# Editing a minibinder against a Thermoprotei C2H2-type domain-containing protein

The target was a C2H2-type domain-containing protein from a Thermoprotei archaeon.

Target sequence: MMNTYIRLQNLEEHLNELERLGLIEVFKNKSLTIFTTRFTGKRFIVGNVKCPYCGEELEVFIVKRPAIGRYTVEQDVSHFKSHMDLKHKEEFERAWIRLVREPYQQGSWHIVKRYVCQKCGFKSRRYTDVLVHIITKHKFALY

Starting binder: MSREIINVGDIEVILIRGEEDGVEYAILDIFYPDGTIKLVFLPLDHPRAREIFETMVRELREAQ

In silico complex, binder last:
Amino acid sequence: MMNTYIRLQNLEEHLNELERLGLIEVFKNKSLTIFTTRFTGKRFIVGNVKCPYCGEELEVFIVKRPAIGRYTVEQDVSHFKSHMDLKHKEEFERAWIRLVREPYQQGSWHIVKRYVCQKCGFKSRRYTDVLVHIITKHKFALY
Amino acid sequence: MSREIINVGDIEVILIRGEEDGVEYAILDIFYPDGTIKLVFLPLDHPRAREIFETMVRELREAQ
């Protein structure tokens, strides 16, 4: 019987082989790792998410962004964000995103704003991080 | 474009296949229980990429 740990090692070995062969590059940002071909300065549509309120299809992209000494690669959900802000802001936020004010870290007097996914408690200082989380984790699935 | 969900224990893999400008591609969205996400975007026009991709998918399905 093959356990989950062994199966995960096989998957990682295959991704490493693709990278070794120069067939993909690896980009990491927090909890997101992207394995893709070389590209520069471009957005690529990687799928659509359907608005649960009106059915509009909203493009999701991969974007390579400059950073100090390298590039980062992120999912870009700006079309989803703009649509929700314009058409469904109150409904979406009531169901999915709560703003909290809390110490920067335990014991800190510095209070910061954080956005919290109301389904599971994932939080970030960046609203868009919570949106990406919601789309990918909670079945606003790409297609 | 096609979409398949493969569950391996607590890990969810969403496999998406499509074609752009005559080039077939694959997307793997891999969701780990610790909240880690890996997104793989792989054009399948290179024979080795296709071979490795097909092996990955076969192994994931077998582990399901």

All the structures and binding outcomes that follow came from computation, and none was measured.

## The edge strand and its surroundings

The first design changed L to I at position 39 and L to M at position 42, both in the binder's fourth strand. L39 had formed backbone hydrogen bonds with target T33 and F35 and rested against I34 and I62, while L42 had touched target L18.

Predicted binding was about the same, so the starting binder remained the current lead. I39 kept only the contact with target I62, and M42 reached both L18 and I24. Both sites apparently tolerated another hydrophobic side chain of similar size.

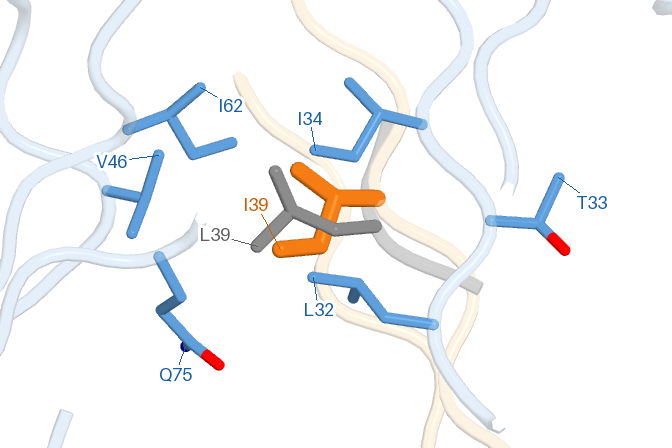
L to I at binder position 39, near target I34 and I62, with the old side chain gray, the new one orange and target residues blue. Throughout, dashed lines are the polar contacts of just the one model drawn; the text counts only contacts that most of the models share.

Next came R to K at position 3, in the first strand, and R to A at position 48, in the helix. R3 had lain against target Y143, and R48 had formed a salt bridge with target E17 while touching L21 and L23.

The pair left predicted binding essentially unchanged and was not kept. K3 only grazed target L142 and Y143, and A48 only grazed L21 and L23. The salt bridge therefore looked dispensable, although a new contact between binder F31 and target L142 may have compensated.

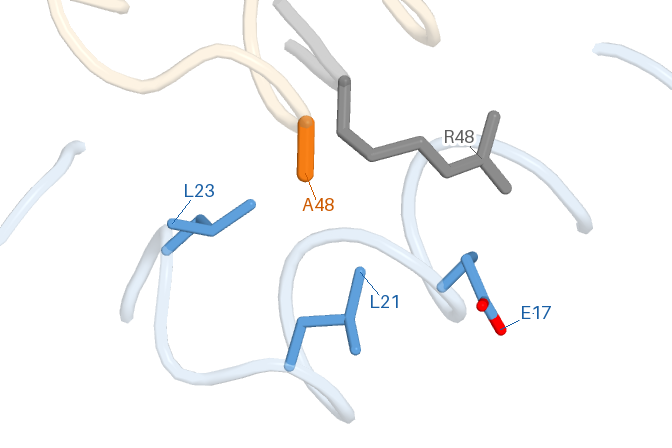
R to A at binder position 48, beside target E17, L21 and L23.

Another design combined L to F at position 39 with M to F at position 56. L39 had sat against target I34 and I62, and M56, in the helix, against target H14.

These edits were predicted to impair binding and were dropped. The binder could not be placed reliably, leaving no contacts to interpret. A rigid ring may have been too bulky at either site.

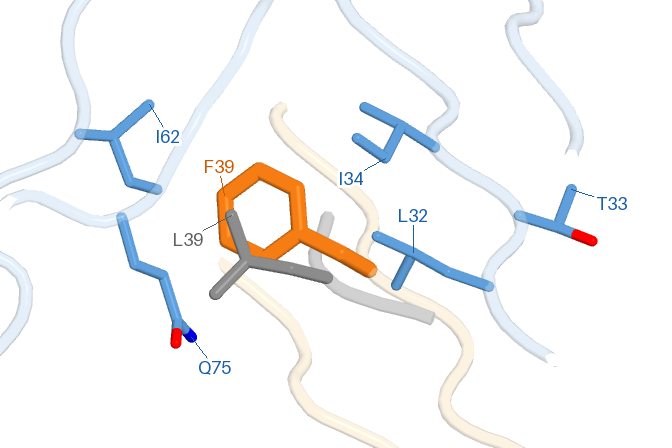
L to F at binder position 39, with target I34 and I62.

The same leucine was edited again, L to Y at position 39, now with L to H at position 42, which replaced the residue touching target L18.

Predicted binding was weaker than for the current lead, again without a dependable pose. Both aromatic replacements at position 39 had now fared poorly, hinting at limited room, but putting a polar histidine beside a target leucine could also explain this result.

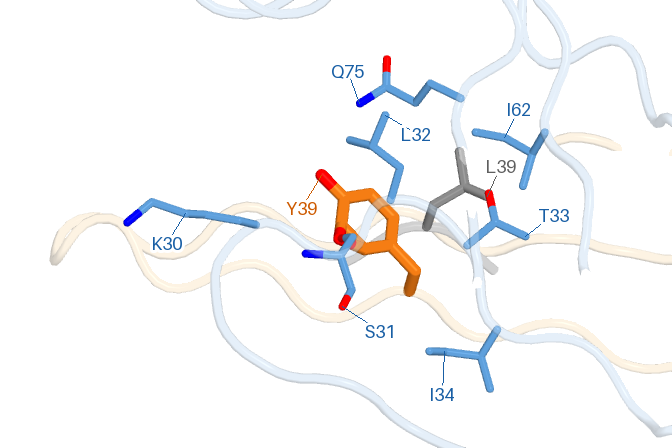
L to Y at binder position 39, with target T33, I34 and I62.

## The two ends of the strand pairing

The next edits were D to N at position 29, in the third strand, and I to T at position 37, in the fourth. D29 had only brushed target L142. I37 had formed backbone hydrogen bonds with target S31 and T33 and touched L32 and T136.

This design was predicted to improve binding and became the current lead. N29 met target Y143 and binder F41 gained target F39, yet T37 made only glancing contacts. Removing a charge near hydrophobic residues may have helped, but the contacts did not clearly explain the gain or assign it to either edit.

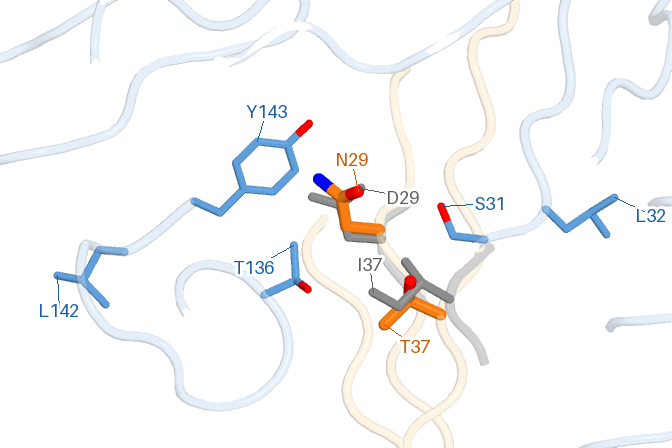
I to T at binder position 37 and D to N at position 29, with target S31, L32, T136, L142 and Y143.

Farther along the fourth strand came F to R at position 41 and P to L at position 43. In the current lead, F41 had touched target F39 and F44, while P43 had no consistent partner.

Predicted binding was much stronger, and both edits were carried forward. R41 formed backbone hydrogen bonds with target F35 and T37, also bonded to T36, and lay against F39, F44 and I62. L43 touched target T37 and hydrogen-bonded to it through its backbone. Proline lacks a backbone NH, so replacing it plausibly let the strand pairing extend, though this design could not separate the edits.

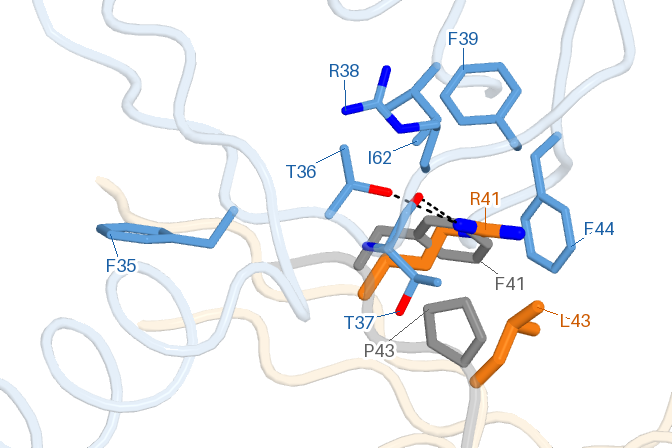
F to R at binder position 41 and P to L at position 43, with target F35, T36, T37, F39 and F44.

## The central sheet and the helix

The following design made I to V at position 27, in the third strand, and M to I at position 56. I27 had touched target V46, and M56 had spanned target L11, H14 and L15.

There was no appreciable change in predicted binding, and the current lead stayed. V27 still met target V46, and I56 held L11 and H14 but not L15. These conservative swaps seemed to preserve enough hydrophobic contact.

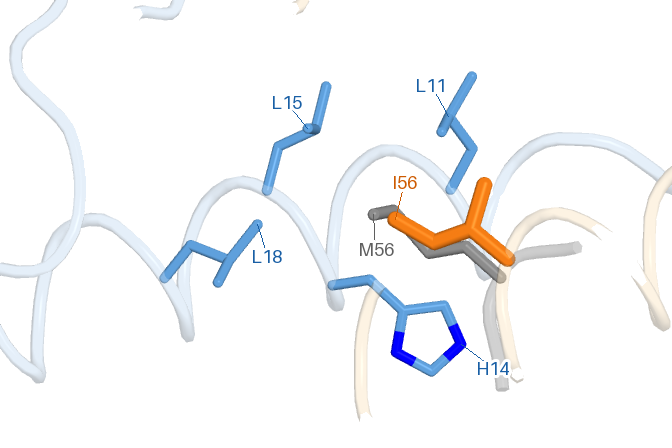
M to I at binder position 56, facing target L11, H14 and L15.

Then came Y to F at position 25, in the third strand, and L to A at position 42. Y25 had leaned against target F44, and L42 against target L18.

Together they were predicted to impair binding severely and were discarded. F25 had no stable contact, A42 only skimmed target T37, and binder R41 lost its hold on target F39 and I62. Shortening the leucine probably left a gap, though the missing tyrosine hydroxyl may also have mattered.

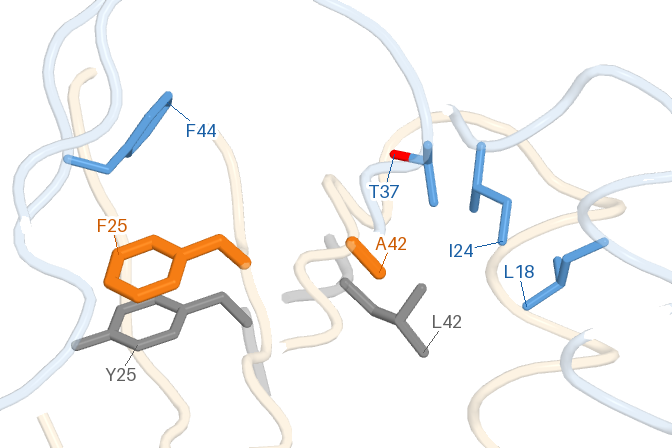
L to A at binder position 42 and Y to F at position 25, with target L18, T37 and F44.

Another design paired E to A at position 12, in the second strand, with N to W at position 29. E12 had formed a salt bridge with target K139, and N29 had lightly touched target V46 and L142.

Predicted binding came out weaker, so neither edit was kept. A12 had no lasting partner. W29 reached target V46 and V60, but binder I30 lost target L11 and binder R41 lost target I62. The missing charge pair, or displacement by the large ring, could have outweighed the added contact.

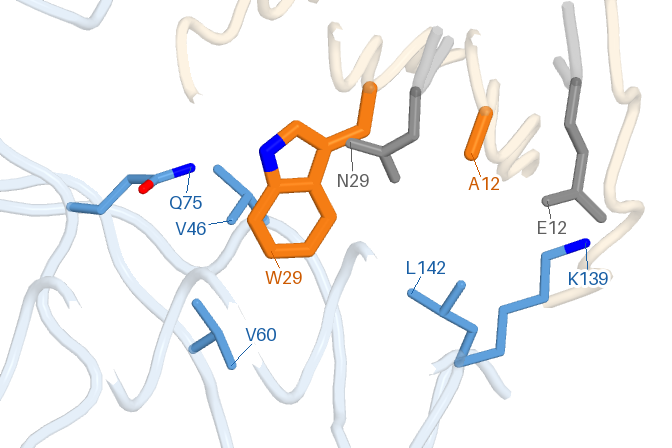
N to W at binder position 29 and E to A at position 12, with target V46, V60 and K139.

The edit L to H at position 42 returned, this time with R to M at position 3. The old residues had touched target L18 and Y143, respectively.

Much weaker binding was predicted, with no trustworthy pose, and the current lead stood. Histidine or alanine at position 42 had accompanied only losses, whereas methionine was tolerated. That suggested a need for a sizeable nonpolar side chain, although no design changed this position alone.

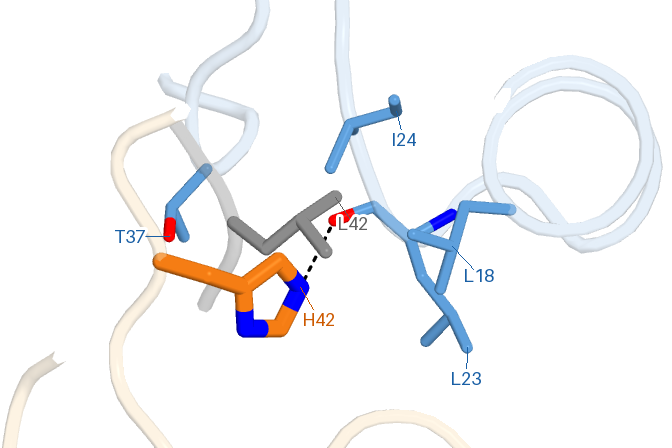
L to H at binder position 42, near target L18, L23 and I24.

Next were I to H at position 27 and I to F at position 52, in the helix. I27 had rested against target V46, and I52 against target H14 and L18.

The design was predicted to impair binding greatly and was set aside. H27 hydrogen-bonded to the backbone of target V46, and F52 added target L15, but binder E12 lost its salt bridge with target K139. The new contacts did not explain the drop, though larger rings may have shifted a closely fitted interface.

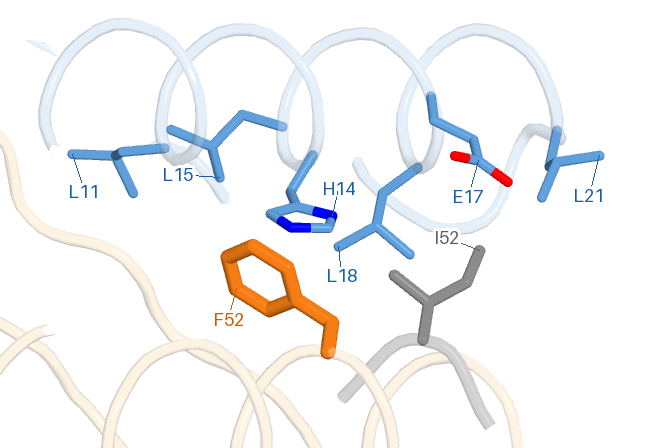
I to F at binder position 52, against target H14, L15 and L18.

## The flanks of the edge strand

A further design repeated L to I at position 39, with H to Y at position 46, in the loop before the helix. L39 had touched target V46 and I62, and H46 had touched target L23.

Predicted binding was far weaker than for the current lead, which was retained. I39 kept the backbone pairing but shifted toward target L32 and I34, Y46 found no steady partner, and the salt bridge to target K139 disappeared. Since isoleucine had been tolerated earlier, tyrosine was the likelier culprit, although the surrounding binder had changed since then.

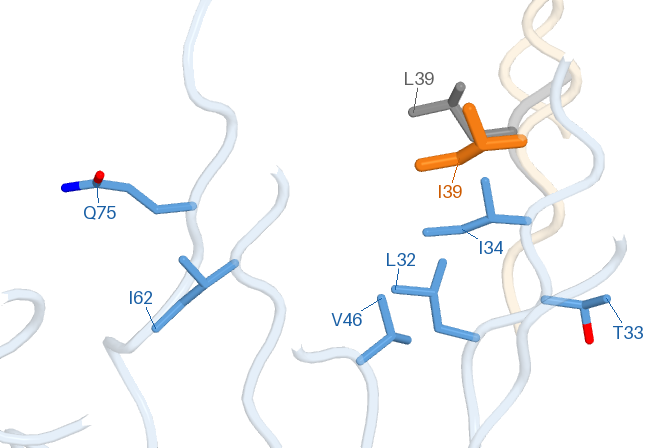
L to I at binder position 39, among target L32, I34, V46 and I62.

The next design carried Y to F at position 32, in the third strand, and A to Q at position 63, near the helix's end. Y32 had touched target L8, and A63 had touched and hydrogen-bonded to target R7.

Predicted binding held about level, and the edits were not adopted. F32 still met target L8, and Q63 bonded to the backbone of target R7. Binder R48 lost its salt bridge with target E17, again without evident cost. The hydroxyl at position 32 appeared unnecessary.

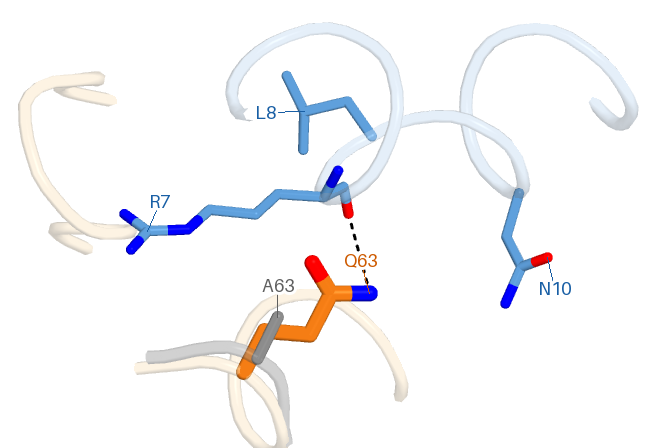
A to Q at binder position 63, beside target R7, L8 and N10.

Then I to V at position 27 was combined with R to F at position 41. I27 had touched target V46, while R41 had hydrogen-bonded to target F35, T36 and T37 and lain against F39, F44 and I62.

Stronger binding was predicted, making this the current lead. F41 kept the backbone pairing and the hydrophobic neighbors, which plausibly suited a ring better than a charge. V27 still met target V46. Binder Y25 and N29 gained hydrogen bonds to the backbone of target I45 and V46, respectively, and binder M1 reached target I45.

Valine had made no evident difference earlier, so phenylalanine was the likelier contributor. That in turn suggested that the earlier large gain came from replacing P43.

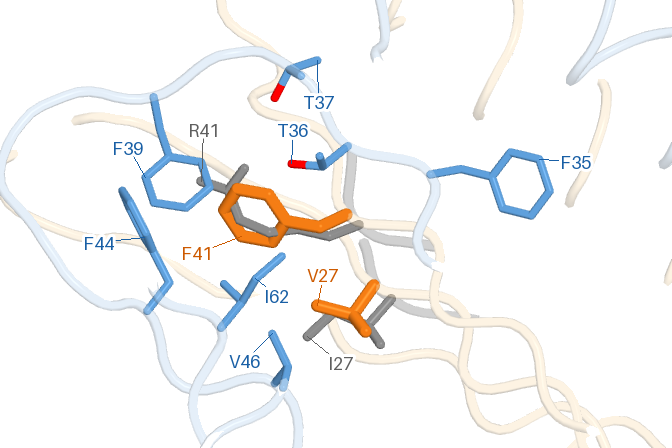
R to F at binder position 41 and I to V at position 27, with target T36, F39, F44, V46 and I62.

## The hydrophobic contacts of sheet and helix

The following edits were F to Y at position 41 and I to N at position 52. F41 had nestled among target T36, F39, F44 and I62, and I52 had touched target H14 and L18.

They were predicted to impair binding sharply and were not kept. Y41 lost target F39, N52 bonded to the backbone of target H14, and the binder's hydrogen bonds to target I45 and V46 vanished. Burying polar groups may have been costly. Since even arginine had been accommodated at position 41, asparagine beside target L18 was perhaps more suspect.

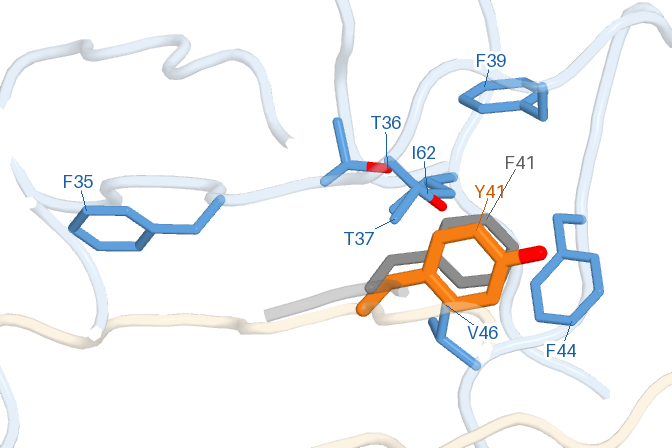
F to Y at binder position 41, among target T36, F39, F44 and I62.

Another design made M to R at position 1 and V to G at position 40. M1, at the binder's tip, had touched target I45, and V40, in the fourth strand, had touched target L15 and F35.

Predicted binding was weaker, leaving the current lead in place. R1 only brushed target N48, G40 scarcely reached target F35, and neighboring binder L39 lost target I34 and V46. Glycine removes a side chain and tends to destabilize strands, so it was a plausible cause, though the arginine may have contributed.

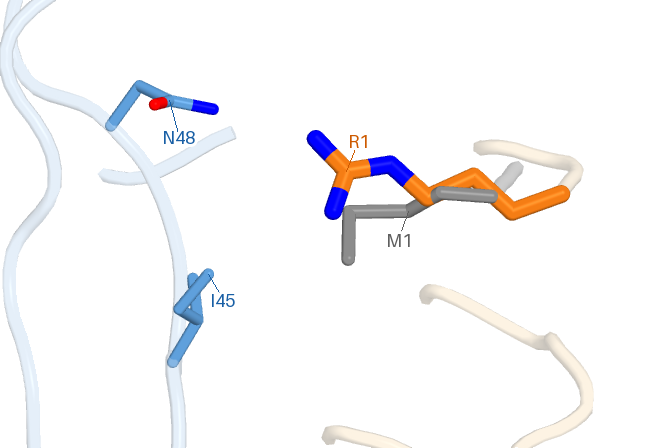
M to R at binder position 1, near target I45 and N48.

Next came Y to M at position 32 and M to A at position 56. Y32 had touched target L8, and M56 had touched target L11 and H14.

Little changed in predicted binding, and the current lead stayed. M32 maintained the contact with target L8, while A56 kept only H14. Neither a ring at position 32 nor a long side chain at position 56 seemed essential.

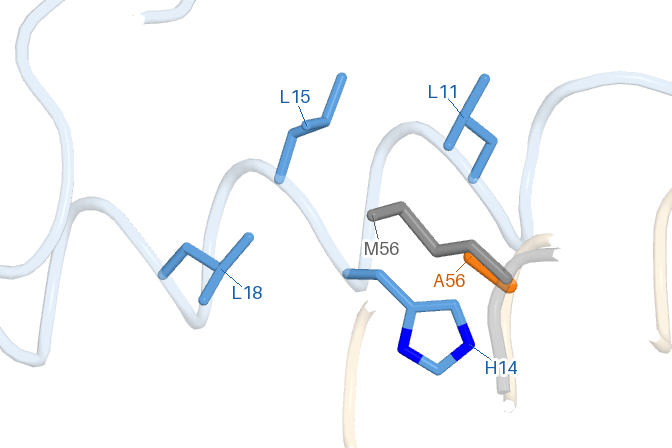
M to A at binder position 56, facing target L11 and H14.

A design with V to I at position 40 and M to I at position 56 followed. V40 had rested against target L15 and F35, and M56 against target L11 and H14.

Predicted binding was comparable to that of the current lead, so these edits were not carried forward. Both isoleucines kept their predecessors' partners, probably because the chemistry was so similar. Added contacts elsewhere, including binder L39 with target Q75, brought no evident benefit.

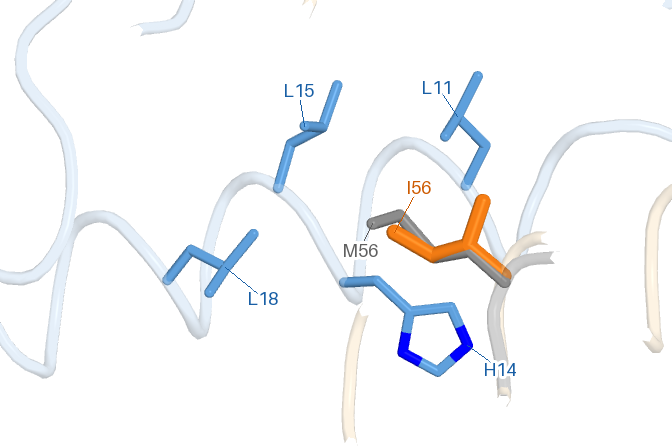
M to I at binder position 56, with target L11, H14, L15 and L18.

## What the target wants

The best design overall was the one that restored F41 alongside V27. It differed from the start by I to V at position 27, D to N at position 29, I to T at position 37 and P to L at position 43. Its modelled interface was confident, and its predicted binding was much stronger than the starting binder's.

Final binder: MSREIINVGDIEVILIRGEEDGVEYAVLNIFYPDGTTKLVFLLLDHPRAREIFETMVRELREAQ

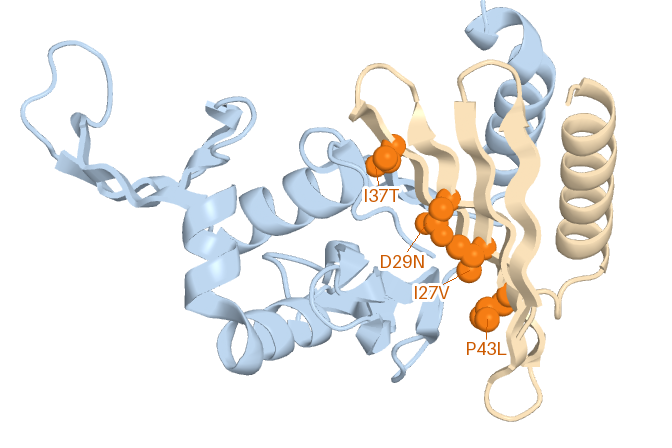
The whole final complex, with the target pale blue, the binder pale orange and side chains that differ from the start as orange spheres.

The predictions favored a binder strand, positions 37 to 43, paired backbone to backbone with target S31 through T37, with leucine rather than proline at position 43. Along it, they favored leucine at 39, valine or isoleucine at 40 against target L15 and F35, phenylalanine at 41 beside target F39, F44 and I62, and leucine or methionine at 42 against target L18.

Around that strand, the favored binder had Y25 and N29 bonding to the backbone of target I45 and V46, a branched hydrophobic residue at 27, H46 beside target L23, and I52 against target H14 and L18. Binder positions 32, 48, 56 and 63 tolerated the most change, though phenylalanine at 56 accompanied a loss.

The predictions disfavored designs with aromatic rings at binder position 39, glycine at 40, alanine or histidine at 42, tyrosine at 46, or phenylalanine or asparagine at 52. Because edits always came in pairs, each of these warnings remained an inference. Overall, continuous strand pairing and well-fitted nonpolar side chains were favored over simply adding contacts.